Design review: a nanobody against a bacterial DUF4123 domain-containing protein

The target is a DUF4123 domain-containing protein from bacteria, possibly one domain of a longer chain, and the binder is a nanobody; residues are numbered sequentially along each chain.

Target sequence: MLFPMPLERMLDAQGRPYFLWDNDLTLEQFLERLRDPDPVVRGYCTAKLLRQARPDDALQFVTFAEIDALWPFIDRHLGREREFWTWLLARWRSLRRVAG

Starting nanobody sequence: DVQLVESGGGLVQPGGSLRLSCAASGRTISGYSMGWFRQAPGKEREFVVAINVFGRTWDAVSLEGRFTISRDNAKNTVYLQINSLRPEDTAVYYCASASSSLGFLDFSEDDFDYWGQGTLVTVSS

Predicted starting complex, target first:
Amino acid sequence: MLFPMPLERMLDAQGRPYFLWDNDLTLEQFLERLRDPDPVVRGYCTAKLLRQARPDDALQFVTFAEIDALWPFIDRHLGREREFWTWLLARWRSLRRVAG
Amino acid sequence: DVQLVESGGGLVQPGGSLRLSCAASGRTISGYSMGWFRQAPGKEREFVVAINVFGRTWDAVSLEGRFTISRDNAKNTVYLQINSLRPEDTAVYYCASASSSLGFLDFSEDDFDYWGQGTLVTVSS
């Protein structure tokens, strides 16, 4: 079961998500980037999310299927979080192959 | 008890646009993920779009971005905007609600726990 922060704790007074401390994106602007037609933009934004948000919060914005599909554009930006997300994604892939 | 009531369906011409509404009661939609599905005659019900409590949206890739979900929390209502309508969009459209995070969801029918009775959209051929 996921325990994400409530919306009011997720944002600062200017509407910026806590996990985007190093830029000026509002939640709305971040959501637009997650849907950008360019996978380089989506991958960079997704990687920042996975690196800088609590995992339970990150999974409110991207699905495992999206992470899997974007993995070539994500993994090089994950830094020290790469091992965790690599392991978690491998477990999800294993469950998906058995189920279907 | 949770009740979802769709409205706004009808007959439209190809290339037209339509906005469907889903009024909810018994559940305050600002705390839940909401979605739209459709079922064409003789076909399985299929995922169209969803929105979570943070405003993140997902749409079926096969629909080429023609379908947009939005919500109005003050009216406890979600909307489906359908643009560039085609005859193959003819279907019964269903509103659905889920209490779980969409991060674990694959947008199957089983991910949603409450459903409306549907509204028919017919696109003339």

The structures and the direction of every binding change below were computed, and no measurement has confirmed them.

1. The first variant carried one swap in CDR2 of the starting design, p.Gly55Phe. Gly55 had made only slight contact with the target's Leu31. If we introduced p.Gly55Phe, what we saw was tighter predicted binding, and the swap was carried forward. In the model, Phe55 lightly touched Leu7 and Leu31 of the target, and the neighboring Phe54 of the binder now also met the target's Pro4. There were losses in CDR3: Ser101 gave up a hydrogen bond to Gln60, and Phe104 lost its contacts with Leu2 and Phe64. The likely reason for the net gain is that a large aromatic side chain offered the target's leucines a greasy surface that glycine lacks.

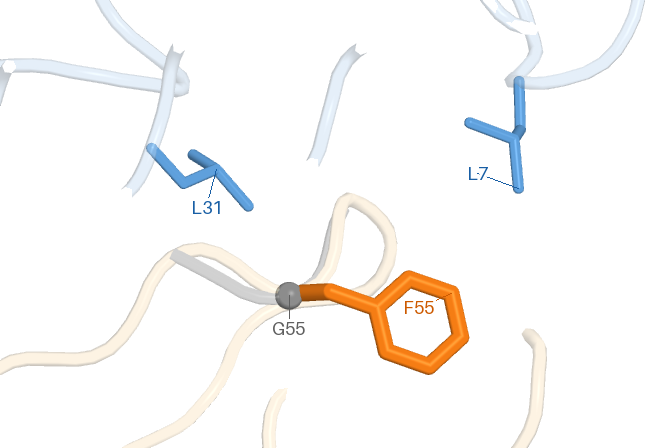
Close-up of p.Gly55Phe, with the old side chain in gray, the new one in orange and the target's Leu7 and Leu31 in blue. Only one of the repeated predictions is pictured each time, with dashes for its possible hydrogen bonds; the description keeps to bonds found in a majority of the models.

2. The next variant combined p.Phe54Tyr and p.Thr57Trp in CDR2 with p.Leu105Asp in CDR3. Phe54 had lain against the target's Pro4, Leu7, Met10, Gln60 and Phe61, Thr57 had hydrogen-bonded to Arg35, and Leu105 had no lasting contact. As a result of the three swaps together, predicted affinity increased, and all three joined the running best. Tyr54 kept most of the old packing, though not Pro4, and its side chain gained a hydrogen bond to the backbone of the target's Met5. Trp57 lay against Arg35 and bonded to it through its own backbone, while Asp105 came into light contact with Phe64, Ala65 and Trp92. The added hydroxyl of tyrosine probably helped, but the variant cannot show how the gain was shared among the swaps.

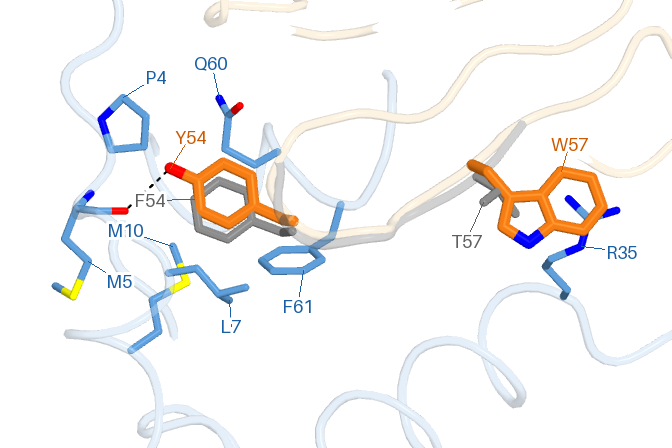
Close-up of p.Phe54Tyr and p.Thr57Trp, with the target's Pro4, Met5, Leu7, Met10, Arg35, Gln60 and Phe61.

3. Next came p.Asn52Ile, in CDR2. The side chain of Asn52 had hydrogen-bonded to the backbone of the target's Gln60. If you made p.Asn52Ile in this binder, predicted binding to the target went down by a large margin, and the running best kept Asn52. The model no longer settled on a trustworthy placement of the binder, so there are no new contacts to read. A plausible reason is that isoleucine, being purely hydrocarbon, cannot replace the hydrogen bond.

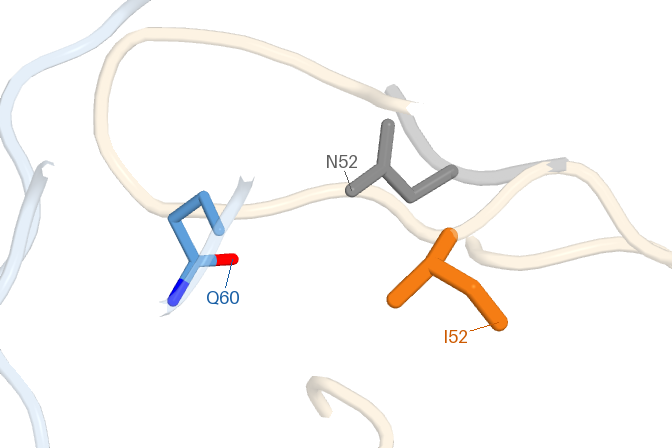
Close-up of p.Asn52Ile, the variant laid onto the earlier design's pose, with the target's Gln60.

4. The following variant took p.Phe107Thr, in CDR3. Phe107 had grazed the target's Thr63. For the p.Phe107Thr variant, the predicted binding affinity declined steeply, and the swap was dropped. Thr107 reached nothing on the target. Elsewhere, Tyr54 picked up Pro4 and Phe104 picked up Gln60 and Phe61, but Arg56 lost Leu31 and Leu34, and Trp58 lost Thr63. Threonine is smaller and more polar than phenylalanine, so the lost aromatic bulk may have mattered, although one light contact seems too little to explain so large a drop.

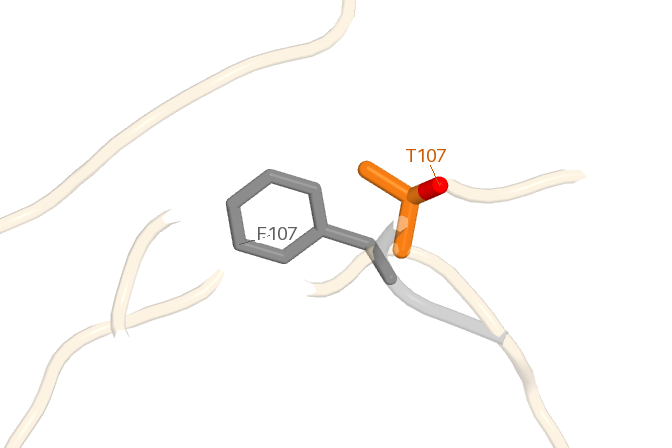
Close-up of p.Phe107Thr, the old binder laid onto the new pose, with no target residue close enough to be drawn.

5. Three swaps came together here: p.Tyr54Phe and p.Trp57Thr in CDR2, and p.Ser99Arg in CDR3. Tyr54 had bonded to the backbone of Met5 and packed against Leu7, Met10, Gln60 and Phe61; Trp57 had engaged Arg35 by packing and a backbone hydrogen bond; Ser99 had no lasting contact. Annotation for the binder: the three swaps made it bind the target far worse, by prediction, and none was kept. Phe54 held the same packing without the bond to Met5, Thr57 lost Arg35 altogether, and Arg99 found no steady partner. The missing tyrosine hydroxyl and the missing indole ring are both likely contributors, but their shares cannot be separated.

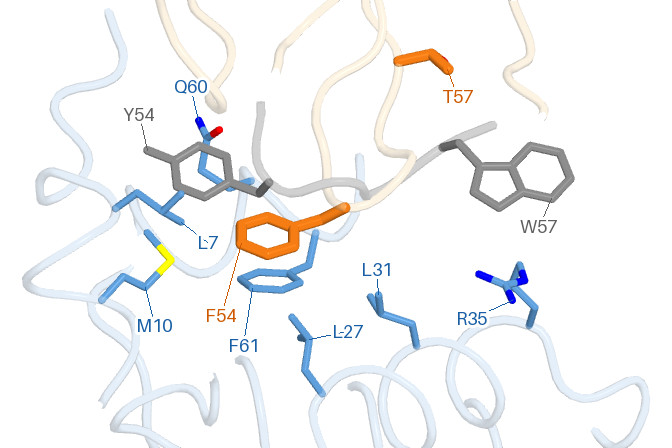
Close-up of p.Tyr54Phe and p.Trp57Thr, with the target's Leu7, Met10, Leu27, Leu31, Arg35, Gln60 and Phe61.

6. Attention then moved to CDR3 with p.Gly103Val. In the running best, Gly103 made no lasting contact with the target. Predicted binding by the p.Gly103Val variant surpassed that of the running best, and Val103 was carried forward. The new side chain nestled against the target's Leu2 and Leu59, and the binder's Phe107 settled more firmly against Thr63. Valine probably helped by offering a small hydrophobic surface to two leucines where glycine had no side chain to offer.

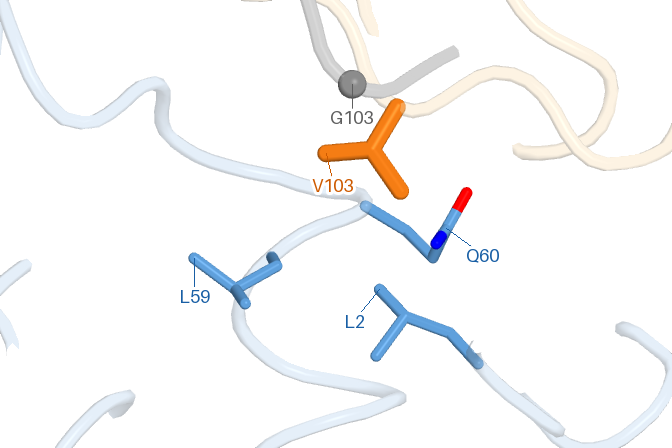
Close-up of p.Gly103Val, with the target's Leu2, Leu59 and Gln60.

7. The next variant joined p.Arg56Tyr and p.Asp59Glu in CDR2 to p.Phe104Gln in CDR3. Arg56 had been busy: it packed against Leu31, Leu34 and Phe61, formed a salt bridge with Glu66 and hydrogen-bonded to the backbone of Phe61, despite lying near the like-charged Arg35. Asp59 had its own salt bridge with Arg35, and Phe104 lightly touched Thr63. If we introduced all three, what we saw was much looser predicted binding, and the running best stood. Tyr56 kept Phe61 and a hydrogen bond to Glu66, Glu59 had no steady contact, and Gln104 rested on Thr63. Trp58 also lost its contacts with Thr63 and Glu66, and Val103 lost Leu2. Neutral tyrosine cannot form arginine's salt bridge, which may be part of the cause, but the swaps were not tested apart here.

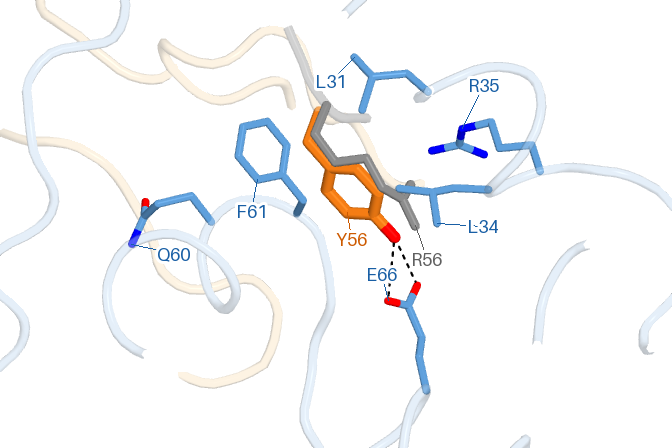
Close-up of p.Arg56Tyr, with the target's Leu31, Leu34, Arg35, Gln60, Phe61 and Glu66.

8. Another triple followed: p.Asn52His and p.Trp57Glu in CDR2, with p.Val103Ile in CDR3. Asn52 held the backbone of Gln60, Trp57 engaged Arg35, and Val103 sat against Leu2 and Leu59. As a result of these swaps, predicted affinity decreased sharply, and none was carried forward. The model gave no dependable arrangement, so contacts cannot explain the result or divide the blame. In particular, it says little about isoleucine at 103, which is close to valine in character.

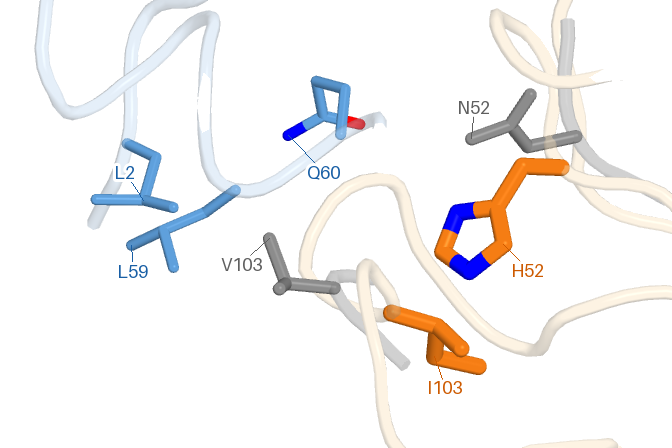
Close-up of p.Val103Ile and p.Asn52His, the variant laid onto the earlier design's pose, with the target's Leu2, Leu59 and Gln60.

9. This variant brought p.Phe55His and p.Asp59Pro in CDR2 together with p.Asp105Arg in CDR3. Phe55 had packed against Leu7, Asp59 had paired with Arg35, and Asp105 had hydrogen-bonded to Trp92. If you made these three swaps in this binder, predicted binding to the target went down by a wide margin, and the running best was unchanged. His55 still met Leu7, but Pro59 and Arg105 held nothing steadily, and Trp57 lost its backbone bond to Arg35. Tyr54 gained Pro4, and Arg56 no longer sat close to Arg35. Uncharged proline cannot pair with Arg35, a probable part of the loss, though the three effects remain tangled.

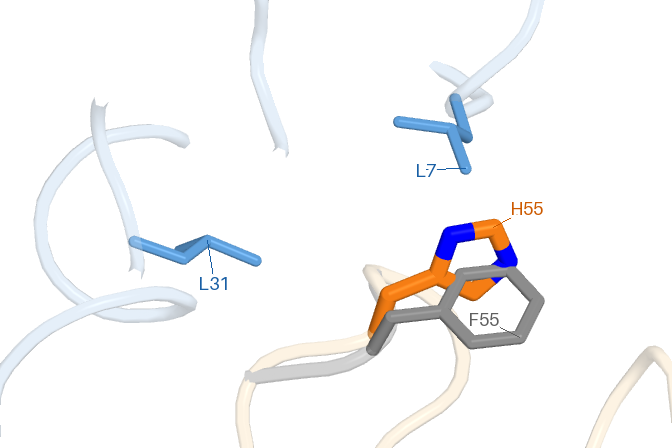
Close-up of p.Phe55His, with the target's Leu7 and Leu31.

10. Position 52 came up again, alone, as p.Asn52Gln. Asn52 was still bonded through its side chain to the backbone of Gln60. For the p.Asn52Gln variant, the predicted binding affinity declined heavily, and Asn52 stayed. Once more the model offered no reliable placement. Glutamine carries the same amide group on a longer chain, so the likely inference is that size matters here as well as polarity.

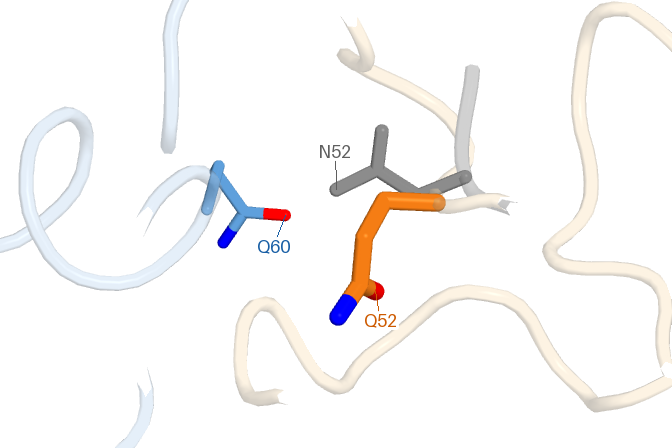
Close-up of p.Asn52Gln, the variant laid onto the earlier design's pose, with the target's Gln60.

11. Next, p.Asp59Ser was tried alone in CDR2, where Asp59 formed its salt bridge with the target's Arg35. Annotation for the binder: p.Asp59Ser made it bind the target worse, by prediction, and the swap was not kept. Ser59 only brushed Arg35, and Phe107 lost its packing on Thr63. The simplest reading is that serine, having no charge, cannot answer the positive charge of Arg35.

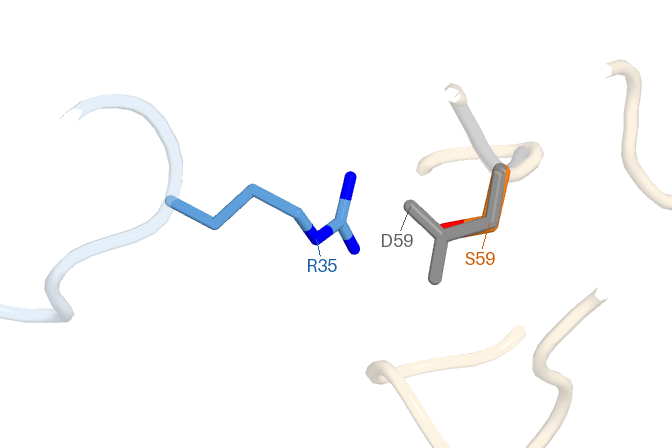
Close-up of p.Asp59Ser, with the target's Arg35.

12. The swap here was p.Tyr54Ile, again in CDR2. Tyr54 bonded to the backbone of Met5 and packed against Leu7, Met10, Gln60 and Phe61. Predicted binding by the p.Tyr54Ile variant trailed that of the running best by a long way, so Tyr54 remained. Ile54 kept Leu7, Gln60 and Phe61 but lost both Met10 and the hydrogen bond to Met5. Isoleucine is hydrophobic but has neither ring nor hydroxyl, which probably accounts for at least some of the loss.

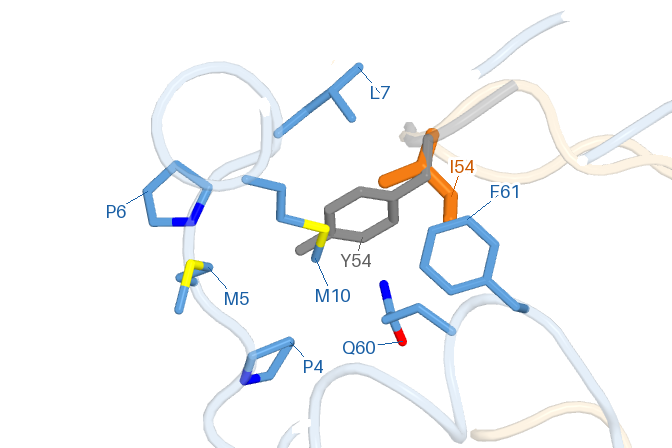
Close-up of p.Tyr54Ile, with the target's Pro4, Met5, Pro6, Leu7, Met10, Gln60 and Phe61.

13. The same residue was then changed to p.Tyr54Phe on its own, a swap that removes the hydroxyl and keeps the ring. If we introduced p.Tyr54Phe, what we saw was looser predicted binding, a plain loss rather than a large one, and the running best held. Phe54 kept all of the old packing and added Pro4, but the bond to Met5 was gone. In CDR3, Val103 lost Leu59, Asp105 lost its bond to Trp92, and Phe107 lost Thr63. The hydroxyl therefore appears to be worth something beyond the ring.

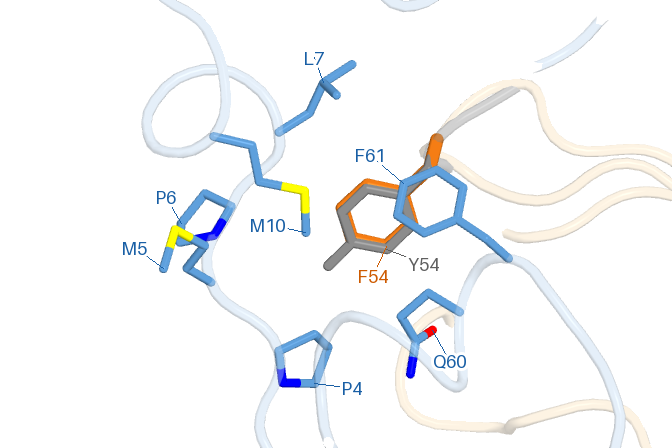
Close-up of p.Tyr54Phe, with the target's Pro4, Met5, Pro6, Leu7, Met10, Gln60 and Phe61.

14. In CDR3, p.Asp105Leu restored the residue of the starting design. Asp105 had been hydrogen-bonded to the target's Trp92. As a result of p.Asp105Leu, predicted affinity decreased greatly, and Asp105 was retained. No trustworthy pose came out of the model. Leucine cannot make a side-chain hydrogen bond, which may be why the swap hurt, but that alone hardly explains losing the whole arrangement.

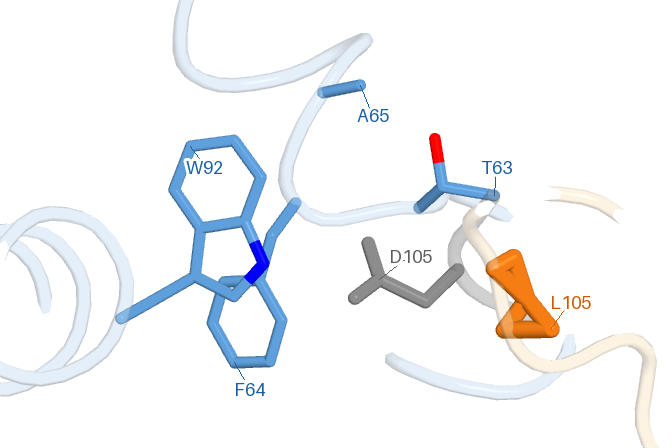
Close-up of p.Asp105Leu, the variant laid onto the earlier design's pose, with the target's Thr63, Phe64, Ala65 and Trp92.

15. A much larger residue then went into position 52, as p.Asn52Trp, replacing the side chain that held the backbone of Gln60. If you made p.Asn52Trp in this binder, predicted binding to the target went down substantially, and the swap was set aside. Again the binder had no dependable placement. Tryptophan is far bulkier than asparagine and probably does not fit the space that asparagine fills.

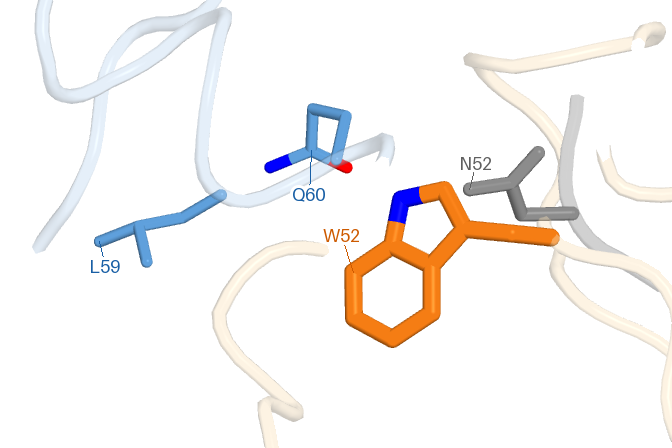
Close-up of p.Asn52Trp, the variant laid onto the earlier design's pose, with the target's Leu59 and Gln60.

16. Three CDR2 swaps were combined next: p.Asn52Gly, p.Tyr54Phe and p.Phe55Leu. They affected the bond to the backbone of Gln60, the Tyr54 contacts described above, and the packing of Phe55 on Leu7. For this triple variant, the predicted binding affinity declined severely, and nothing was carried forward. Gly52 touched nothing steadily, Phe54 kept its packing and gained Pro4 but lost Met5, and Leu55 merely skimmed Leu31. Glycine has no side chain with which to hold Gln60, a likely contributor; the variant does not isolate it.

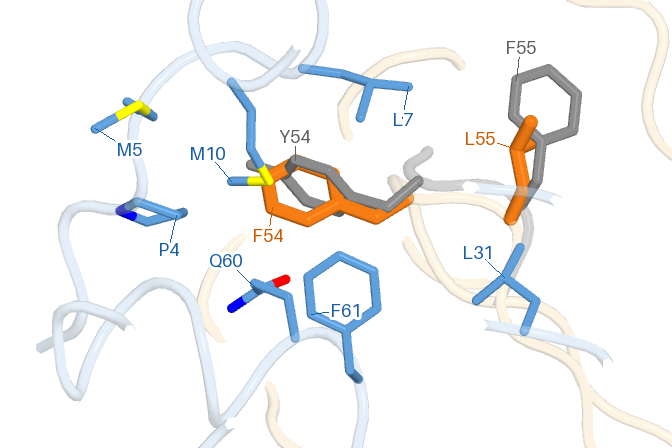
Close-up of p.Tyr54Phe and p.Phe55Leu, with the target's Pro4, Met5, Leu7, Met10, Leu31, Gln60 and Phe61.

17. The last variant made p.Asp59Glu alone, at the CDR2 residue paired with the target's Arg35. Annotation for the binder: p.Asp59Glu made it bind the target about the same, by prediction, and the running best kept Asp59. Glu59 had only a light contact with Arg35 in place of the salt bridge, so the contacts alone would have suggested a loss. Glutamate keeps the negative charge, which may be what this position mostly needs.

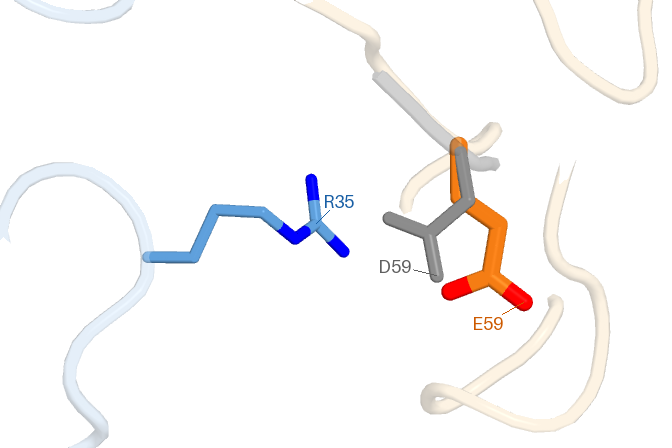
Close-up of p.Asp59Glu, with the target's Arg35.

The overall best was therefore the variant from paragraph 6, which differs from the starting design by p.Phe54Tyr, p.Gly55Phe, p.Thr57Trp, p.Gly103Val and p.Leu105Asp. Its predicted binding was far better than that of the start.

Final nanobody sequence: DVQLVESGGGLVQPGGSLRLSCAASGRTISGYSMGWFRQAPGKEREFVVAINVYFRWWDAVSLEGRFTISRDNAKNTVYLQINSLRPEDTAVYYCASASSSLVFDDFSEDDFDYWGQGTLVTVSS

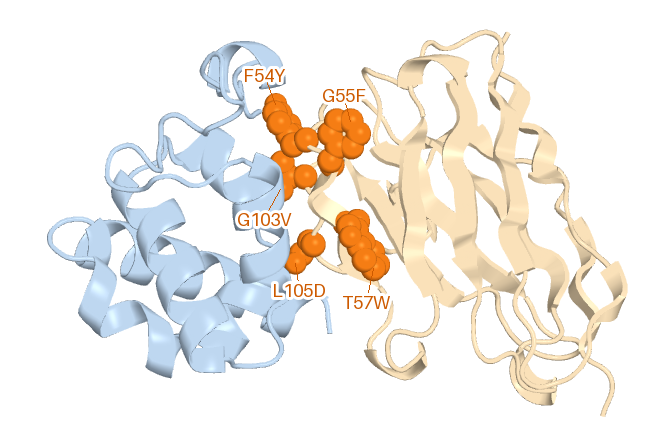
The whole final complex, target in pale blue and binder in pale orange, with the side chains that differ from the start as orange spheres.

What this target wants from a binder, as far as the predictions go, is a CDR2 that does most of the gripping and a CDR3 that adds a few well-chosen contacts. Position 52 favors asparagine, a short polar side chain for the backbone of Gln60. Isoleucine, glutamine and tryptophan each cost a great deal alone, and histidine and glycine appeared only in losing combinations. Position 54 favors tyrosine, with a ring for Leu7, Met10 and Phe61 and a hydroxyl for Met5; phenylalanine was a milder loss than isoleucine. Position 55 favors phenylalanine over glycine, while histidine and leucine were never tested alone.

Arg56 answers Glu66 and also packs against Leu31, Leu34 and Phe61, so it looks worth keeping, though its only replacement came within a triple. Tryptophan at 57 suits Arg35, but its value was never isolated. Trp58, which meets Thr63 and Glu66, was never changed. Position 59 favors a negative charge facing Arg35: aspartate and glutamate were predicted to be about equal, and serine was worse.

In CDR3, position 103 favors valine over glycine against Leu2 and Leu59. Position 105 favors aspartate, near Trp92, over leucine, and position 107 favors phenylalanine, beside Thr63, over threonine. The predictions advise against resizing Asn52, stripping the hydroxyl or ring from Tyr54, removing the charge at 59, and putting leucine at 105 or a small polar residue at 107.